The starting design is a nanobody, a single antibody domain, modelled against a glutaredoxin domain-containing protein from Microbacterium. Glutaredoxins are small redox proteins that work through thiol chemistry. Nothing described here has been made or assayed: the structures are computed, and every effect on binding is a prediction. Residues are numbered sequentially along each chain as shown.

Target sequence: MSVVTVWTKPGCGPCAAVKTALTAAKVPFVERDLSAPDAAEDLKRFQRRGLASTPITEYSVKAVPGLLPSEIGEVIDLWRSDHHVEQT

Starting nanobody: QVQLVESGGGLVQAGGSLRLSCAASRSMDDFLLIGWYRQAPGKQRELVADIVYGGSINYADSVKGRFTIARDNAKNTAYLQMNSLKPEDTAVYYCNAIYLTGTAEELWGQGTQVTVSS

Predicted structure:
């Protein structure tokens, strides 16, 4: 199973908020620096999708920008569906 | 500033039902997640149920099939319907939420006692 990735940059306040929210929601994640040299291809693939700025929260085929609860919630919903949580 | 207010706890016989409410003082459109934890004497606080903005729900194994969580965004309230109560469900129940607007805040209510007598 893949894990949630939070793509960040140094000094990104909104990136910290996403990490805090995922931690509180008990959703495991890894952090990756989108400005790092080894992320150059990831930056290009996000730019082609119109995802221009951090934070980007990614799981499986879904990637969402920003801090909107509705969009972050979509990533959590997808992660939970792989971990057998009940939907209503 | 943002507050969670629980209600609905009390004393009930085993096999009975209670409905907990958690009212938020601000719009639930900004809440990523809301739910309940509980803590029995001498035990660690444990997740009971939560519901994410998009509607996905997580239940503790010990309450599946007996408890139902729902959120009503129009009323800024979440509900926990507790059926088929057992003495093991006796605990203080805490409302918990993740409020996300430009920063992230984890919020806790003050707790409501649920006591299930045999």
């Amino acid at each position: 199973m893949s894990v949630v990735t939070v793509w960040t940059k140094p000094g990104c306040g909104p990136c910290a908020a996403v990490k805090t929210a995922l931690t509180a929601a008990k959703v495991p994640f890894v952090e990756r620096d989108l400005s790092a040299p080894d992320a150059a291809e990831d930056l290009k693939r996000f730019q082609r999708r119109g995802l221009a700025s951090t934070p980007i929260t990614e799981y499986s085929v879904k990637a969402v920008p920003g801090l909107l609860p509705s969009e972050i919630g979509e990533v959590i919903d997808l992660w939970r569906s792989d971990h057998h949580v009940e939907q209503t | 500033q943002v507050q969670l207010v629980e209600s609905g706890g009390g004393l009930v016989q085993a096999g009975g039902s209670l409905r907990l409410s958690c009212a938020a003082s601000r719009s639930m459109d900004d809440f990523l997640l809301i739910g309940w934890y509980r803590q029995a004497p001498g035990k660690q606080r444990e997740l009971v149920a939560d519901i994410v903005y998009g509607g996905s729900i997580n239940y503790a194994d010990s309450v599946k099939g007996r408890f139902t969580i729902a959120r009503d965004n129009a009323k800024n309230t979440a509900y926990l319907q507790m059926n088929s109560l057992k003495p093991e469900d006796t605990a203080v129940y805490y409302c918990n939420a993740i409020y996300l607007t430009g920063t992230a805040e984890e919020l806790w209510g003050q707790g409501t006692q649920v006591t299930v007598s045999s």

In the modelled complex, the nanobody sits on two helices of the target and the loops beside them. From CDR1, L32 packs against the target's P69, I72 and I76, and L33 against A25. From CDR3, I98, L100 and A104 cover an alanine-rich helix face that includes A17, A21 and A24. CDR2 supplies the polar contacts: D50 forms a salt bridge with the target's R80, and S56 hydrogen-bonds to D77. V52 packs beside them on G73, I76 and R80. This design is the first baseline.

Trial 1 combines L33F + N58G + A104N. In the baseline, L33 packs on the target's A25, N58 on V85, and A104 on A17, T20 and A21. Predicted affinity falls sharply, and the baseline stays. The model gives no reliable placement for the new side chains. One plausible factor is N104, which brings a polar group to a mostly nonpolar patch, but the three mutations cannot be separated.

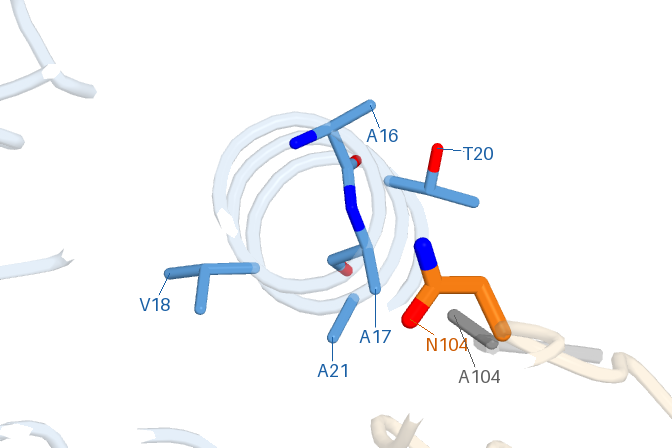
Close-up of A104N laid onto the earlier design's pose, with the old side chain in gray, the new one in orange and the target's A16, A17, V18, T20 and A21 in blue. In every panel, a dashed line is a polar contact in that particular model; some don't hold up in repeat predictions, and the text doesn't count them.

Trial 2 combines L32Y + Y53I + I98R. L32 lies against the target's P69, I72 and I76; Y53, in CDR2, packs on P69 and S70; I98 packs on A21, A24 and A25. The set is predicted to impair binding severely, so it is dropped. No dependable pose emerges. R98 would put a positive charge among alanines, a likely but unisolated cause.

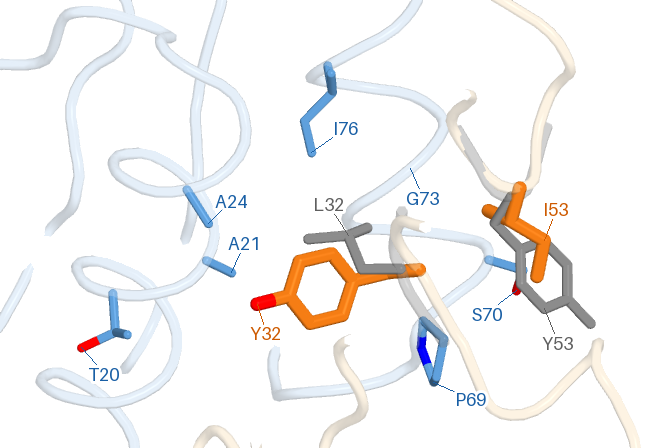
Close-up of L32Y and Y53I near the target's T20, A21, A24, P69, S70, G73 and I76.

Trial 3 combines F31I + Y53S + E106Q. F31, in CDR1, has only a light contact with the target's P69; Y53 packs on P69 and S70; E106, in CDR3, packs on A24. The combination is predicted to improve binding, and all three mutations carry forward into the baseline. S53 now hydrogen-bonds through its side chain to the backbone of P69, while I31 and Q106 make only slight contacts. The new hydrogen bond may help, though the trial credits no single mutation.

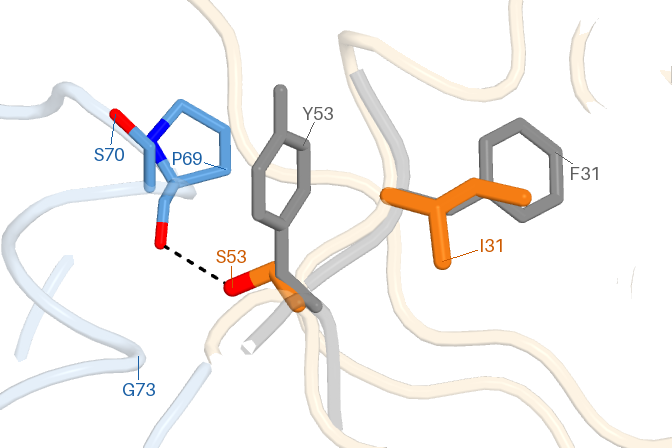
Close-up of Y53S and F31I beside the target's P69, S70 and G73.

Trial 4 combines D50N + V52A + L100G + G102L. D50 holds the salt bridge with the target's R80, V52 packs on G73, I76 and R80, and L100 reaches A17, A21, L67 and I72. G102, in CDR3, only grazes A17 and L67. Predicted affinity drops by a large margin; the baseline is unchanged. The new side chains have no trustworthy placement. Neutral N50 cannot keep a salt bridge, and G100 has no side chain to pack, so either loss could contribute.

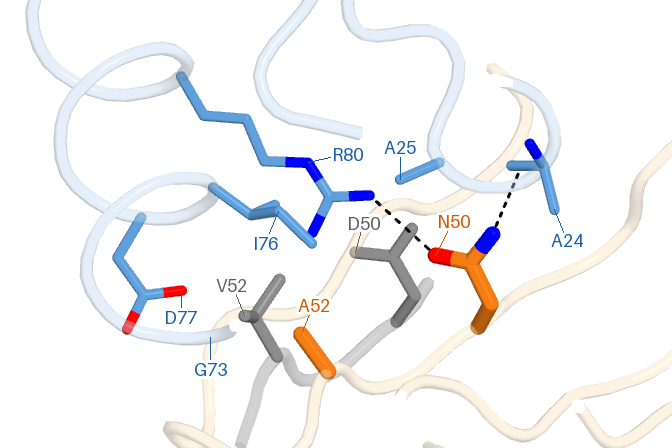
Close-up of V52A and D50N near the target's A24, A25, G73, I76, D77 and R80.

Trial 5 combines D50Q + N58I + I98W + G102M. The baseline has D50 paired with R80, N58 lightly touching R80 and V85, I98 packed on A21, A24 and A25, and G102 brushing A17 and L67. Binding is predicted to be much weaker, and none of the four is kept. Q50 now hydrogen-bonds to the backbone of the target's A24 instead of pairing with R80. I58 packs on R80, W98 on T20 and A24, and M102 just meets P14 and L67. Losing the charge pair is a reasonable suspect, but not an isolated one.

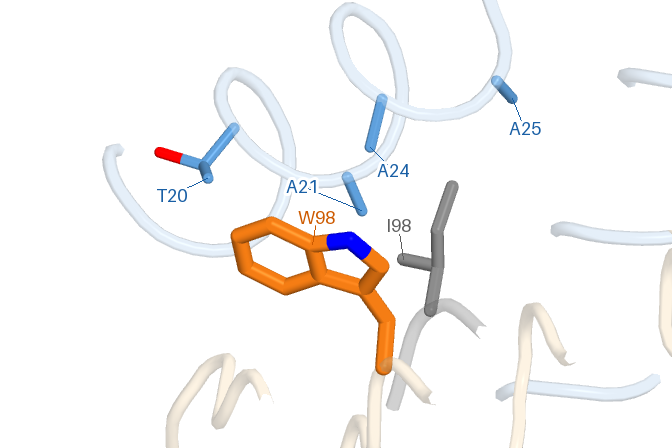
Close-up of I98W beside the target's T20, A21, A24 and A25.

Trial 6 makes one mutation, D29N, in CDR1, where D29 lies at the margin of the interface with a faint contact to the target's P69. Predicted affinity holds about level, so the baseline remains as it was. N29 keeps the same faint contact, which suggests that the charge at this position matters little.

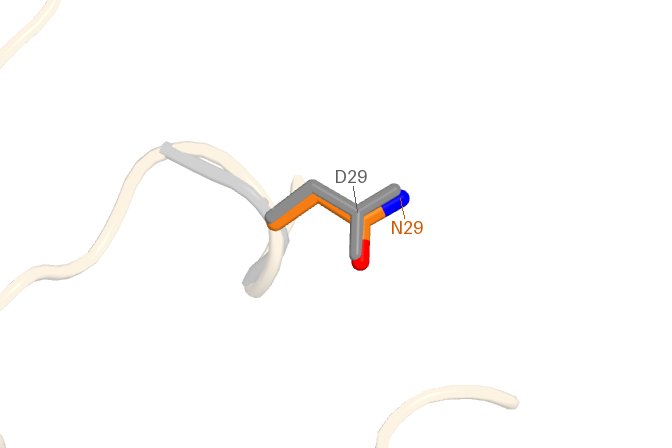
Close-up of D29N, with no target residue near enough to be drawn.

Trial 7 combines L32F + I98F + L100S. All three old residues are buried in nonpolar contacts: L32 with the target's A21, P69, I72 and I76, I98 with A21, A24 and A25, and L100 with A17, A21, L67 and I72. The result is a large predicted loss of affinity, and the baseline stands. The pose is too uncertain to read. S100 is small and polar where leucine filled a greasy site, which may be part of the problem.

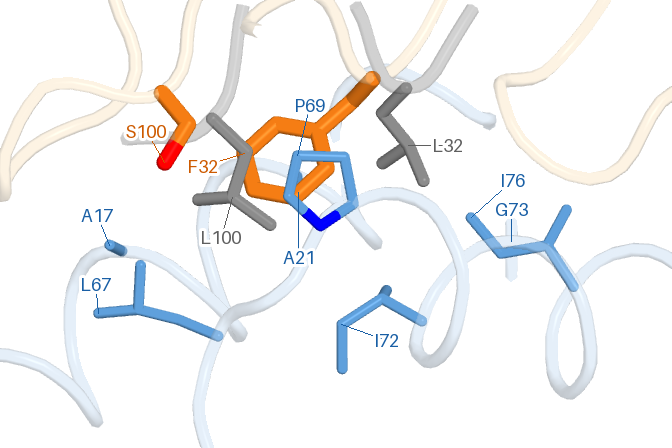
Close-up of L32F and L100S near the target's A17, A21, L67, P69, I72, G73 and I76.

Trial 8 tests I98S alone, at the CDR3 residue packed on the target's A21, A24 and A25. This single mutation is predicted to impair binding badly, and it is not adopted. S98 has no confidently modelled position. Here the effect is isolated: serine is smaller and more polar than isoleucine, so it probably gives up nonpolar packing against the alanines.

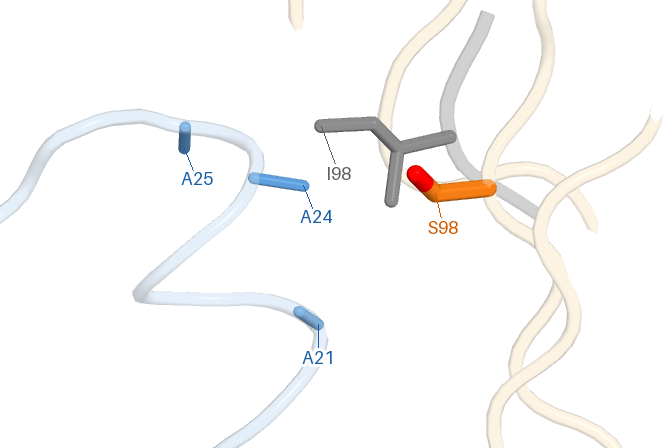
Close-up of I98S beside the target's A21, A24 and A25.

Trial 9 tests L100F alone. L100 packs on the target's A17, A21, L67 and I72. Predicted affinity again falls far, leaving the baseline in place. F100 keeps A21, L67 and I72 but loses A17, and the binder's L32 loses its packing on A21. The larger, rigid ring may fit this site less well than leucine.

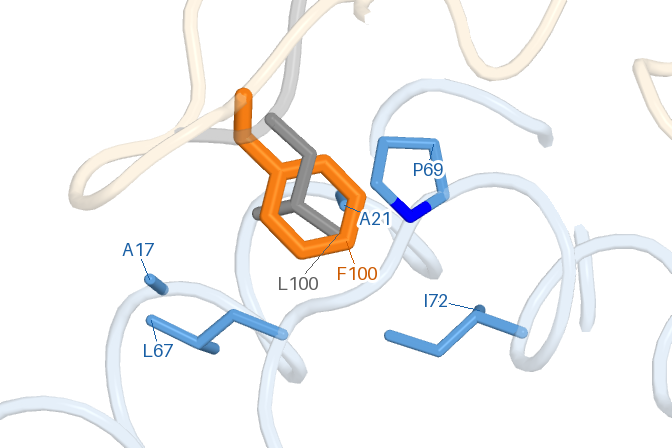
Close-up of L100F near the target's A17, A21, L67, P69 and I72.

Trial 10 combines D30H + S56Y + I57L. D30 has a marginal contact with the target's P69; S56 packs on D77 and hydrogen-bonds to it, partly through its backbone; I57 scarcely meets R80. Predicted affinity is essentially unchanged, and the mutations are not carried forward. Y56 packs on E74 and D77 without the hydrogen bonds, H30 stays marginal, and L57 has no steady contact. S53 also loses its hydrogen bond to P69, while Y37 of the binder gains packing on K26. Gains and losses may offset one another.

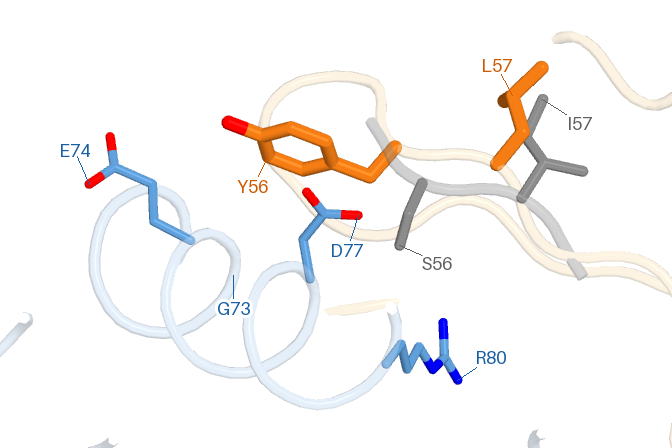
Close-up of S56Y and I57L near the target's G73, E74, D77 and R80.

Trial 11 combines L32F + S56G + I98V. L32 packs on the target's A21, P69, I72 and I76, S56 packs on and hydrogen-bonds to D77, and I98 covers A21, A24 and A25. The trio is predicted to impair binding strongly, so the baseline is retained. F32 keeps its old contacts and adds A25, and G56 keeps a backbone hydrogen bond to D77, but the shorter V98 hardly reaches A24. That lost packing may matter, although the mutations are not separated.

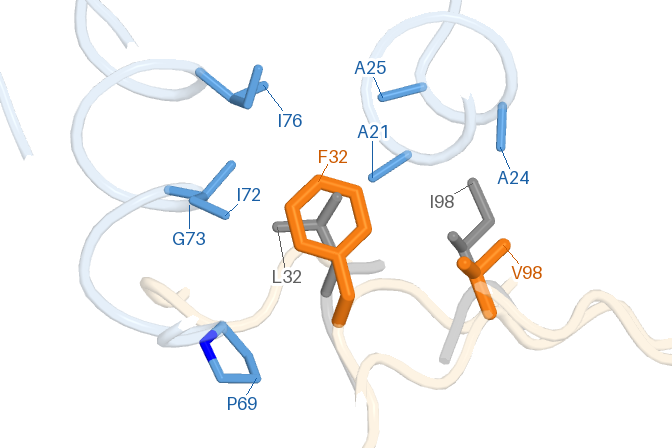
Close-up of L32F and I98V near the target's A21, A24, A25, P69, I72, G73 and I76.

Trial 12 combines L33G + L100V + Q106V. L33 packs on the target's A25, L100 on A17, A21, L67 and I72, and Q106 lightly touches A24. The model predicts a steep loss of affinity, and the baseline does not move. No new contact can be read with confidence. G33 and V100 both remove nonpolar bulk, a possible reason for the loss.

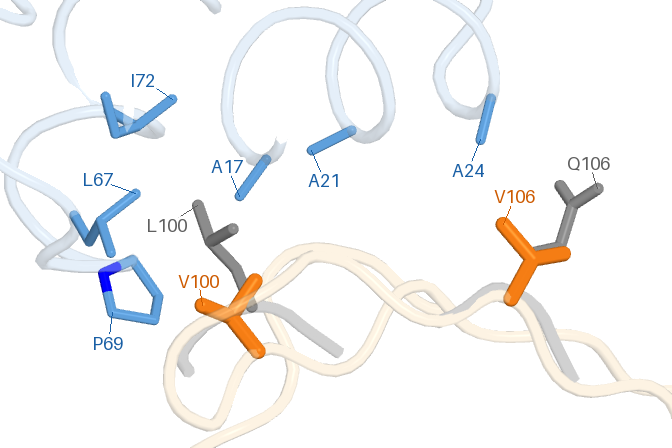
Close-up of L100V and Q106V laid onto the earlier design's pose, with the target's A17, A21, A24, L67, P69 and I72.

Trial 13 combines D50W + V52S + G54Q + N58M, all in CDR2. D50 pairs with the target's R80 and V52 packs on G73, I76 and R80, while G54 and N58 make only light contacts. Binding is predicted to suffer heavily, and the four are discarded. The new pose is unreliable. W50 has no charge to offer R80, and S52 is more polar than the valine it replaces; either could hurt.

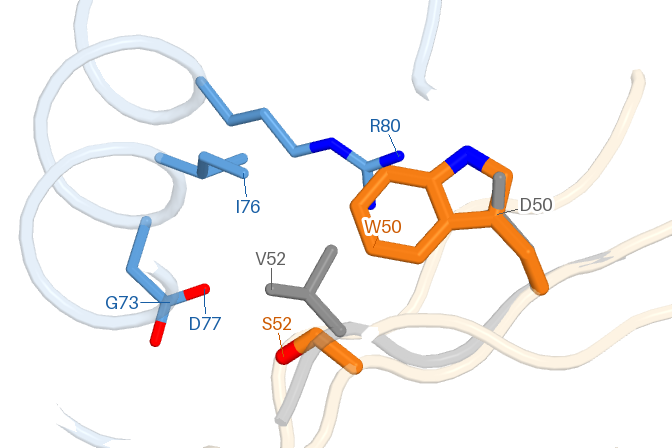
Close-up of V52S and D50W laid onto the earlier design's pose, with the target's G73, I76, D77 and R80.

Trial 14 combines V52L + S53K + I98R. V52 packs on the target's G73, I76 and R80, S53 hydrogen-bonds to the backbone of P69, and I98 packs on A21, A24 and A25. Predicted affinity falls a long way, so the baseline carries on unaltered. The replacements cannot be placed with confidence. As in trial 2, R98 would set a charge against alanines, a likely but unproven contributor.

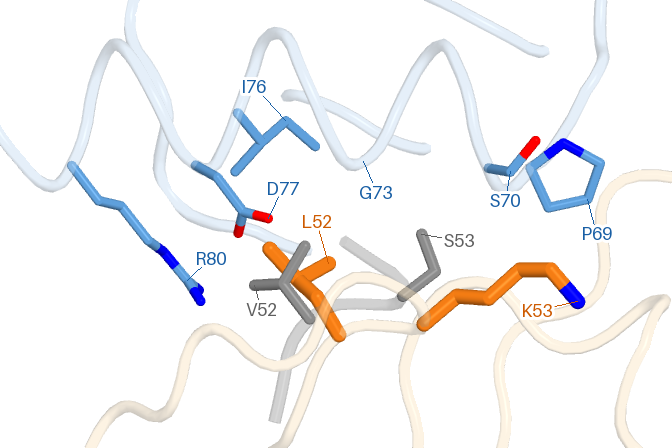
Close-up of V52L and S53K near the target's P69, S70, G73, I76, D77 and R80.

Trial 15 tests L33V alone, in CDR1, where L33 packs on the target's A25. The mutation is predicted to improve binding, and V33 joins the baseline. The contacts do not explain why: V33 touches A25 more lightly than leucine did, and the binder's D61 now lies near the target's like-charged E86. A slightly smaller nonpolar side chain may simply fit better here.

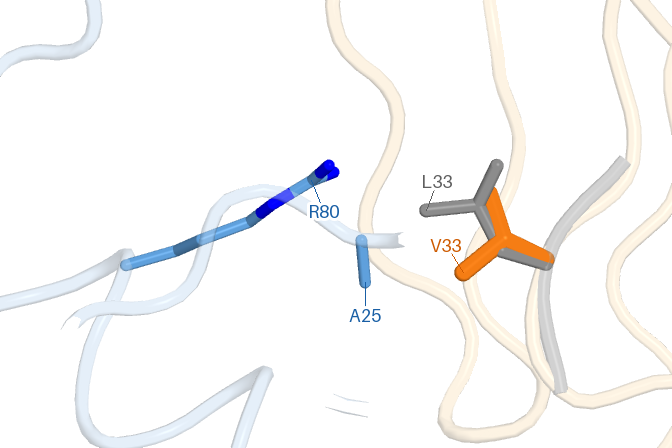
Close-up of L33V near the target's A25 and R80.

Trial 16 tests L32F alone. In the current baseline, L32 packs on the target's P69, I72 and I76. Predicted affinity falls steeply, and L32 stays. F32 packs on A21, L22, A25, I72 and I76 but leaves P69, which S53 now packs against. More contacts do not bring a better prediction; the ring's size and shape may suit the site poorly, though the contacts alone do not settle it.

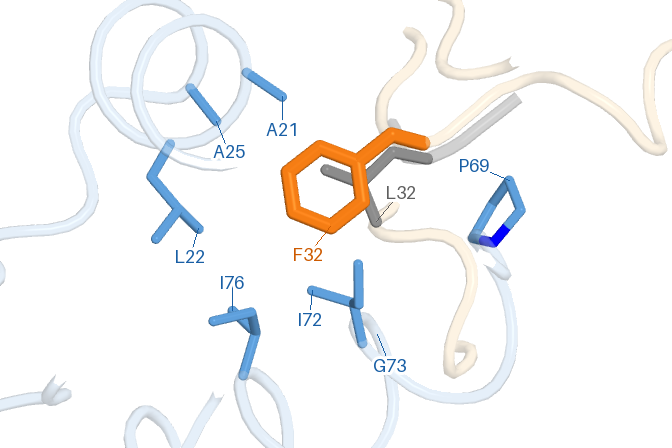
Close-up of L32F near the target's A21, L22, A25, P69, I72, G73 and I76.

Trial 17 combines S53A + S56A + N58W + G102Y. S53 hydrogen-bonds to the backbone of the target's P69, S56 packs on and hydrogen-bonds to D77, and N58 and G102 make light contacts, N58 with R80, V85 and Q87, G102 with A17 and L67. Together they are predicted to improve binding, and all four enter the baseline. A53 packs on P69 and A56 on D77, both without the former hydrogen bonds, while W58 packs on V85 and Y102 still only skims A17 and L67. The large aromatic W58 may repay the lost polar contacts, but the share of each mutation is unknown.

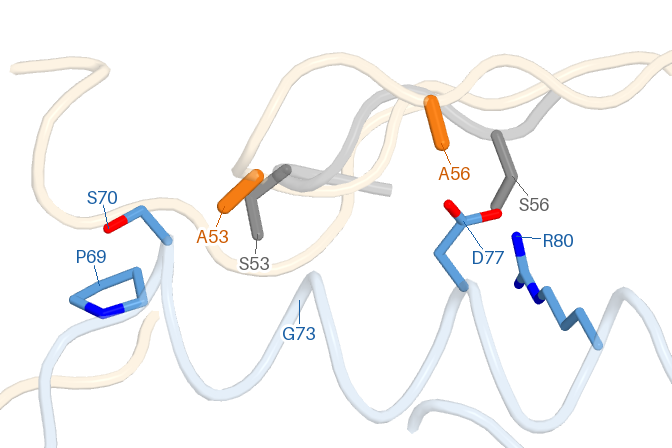
Close-up of S53A and S56A near the target's P69, S70, G73, D77 and R80.

This last baseline is the overall best, with a predicted affinity far above that of the starting design. It carries F31I, L33V, Y53S then S53A, S56A, N58W, G102Y and E106Q.

Best design: QVQLVESGGGLVQAGGSLRLSCAASRSMDDILVIGWYRQAPGKQRELVADIVAGGAIWYADSVKGRFTIARDNAKNTAYLQMNSLKPEDTAVYYCNAIYLTYTAEQLWGQGTQVTVSS

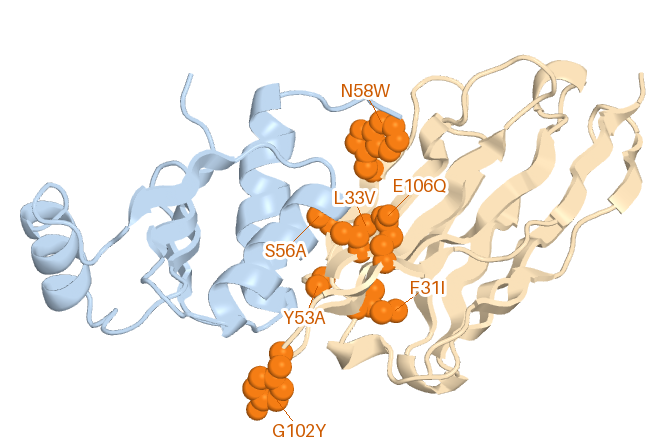
The whole final complex, with the target in pale blue, the binder in pale orange and the side chains that differ from the start as orange spheres.

What this target wants, as far as the predictions favor anything, is a nonpolar core with one well-placed negative charge. At 98, isoleucine against the target's A21, A24 and A25 is favored: serine alone is costly, and every set with arginine, tryptophan, phenylalanine or valine there also fails. At 32 and 100, leucine is favored, and phenylalanine alone hurts at either position. At 33, valine is preferred to leucine, while phenylalanine and glycine appear only in failing sets.

Other lessons are less certain because mutations came together. D50 is best kept for its salt bridge with R80, since every set that replaces it falls far, and V52 likewise. A104 also looks worth keeping, on a single combined trial. Position 53 accepts serine or alanine in improved sets, position 56 accepts alanine, and tryptophan at 58 comes with a gain. Positions 29 and 30, at the edge, appear tolerant. The main things to avoid are charge or polarity against the alanine-rich helix, and the assumption that a larger side chain with more contacts will raise predicted affinity.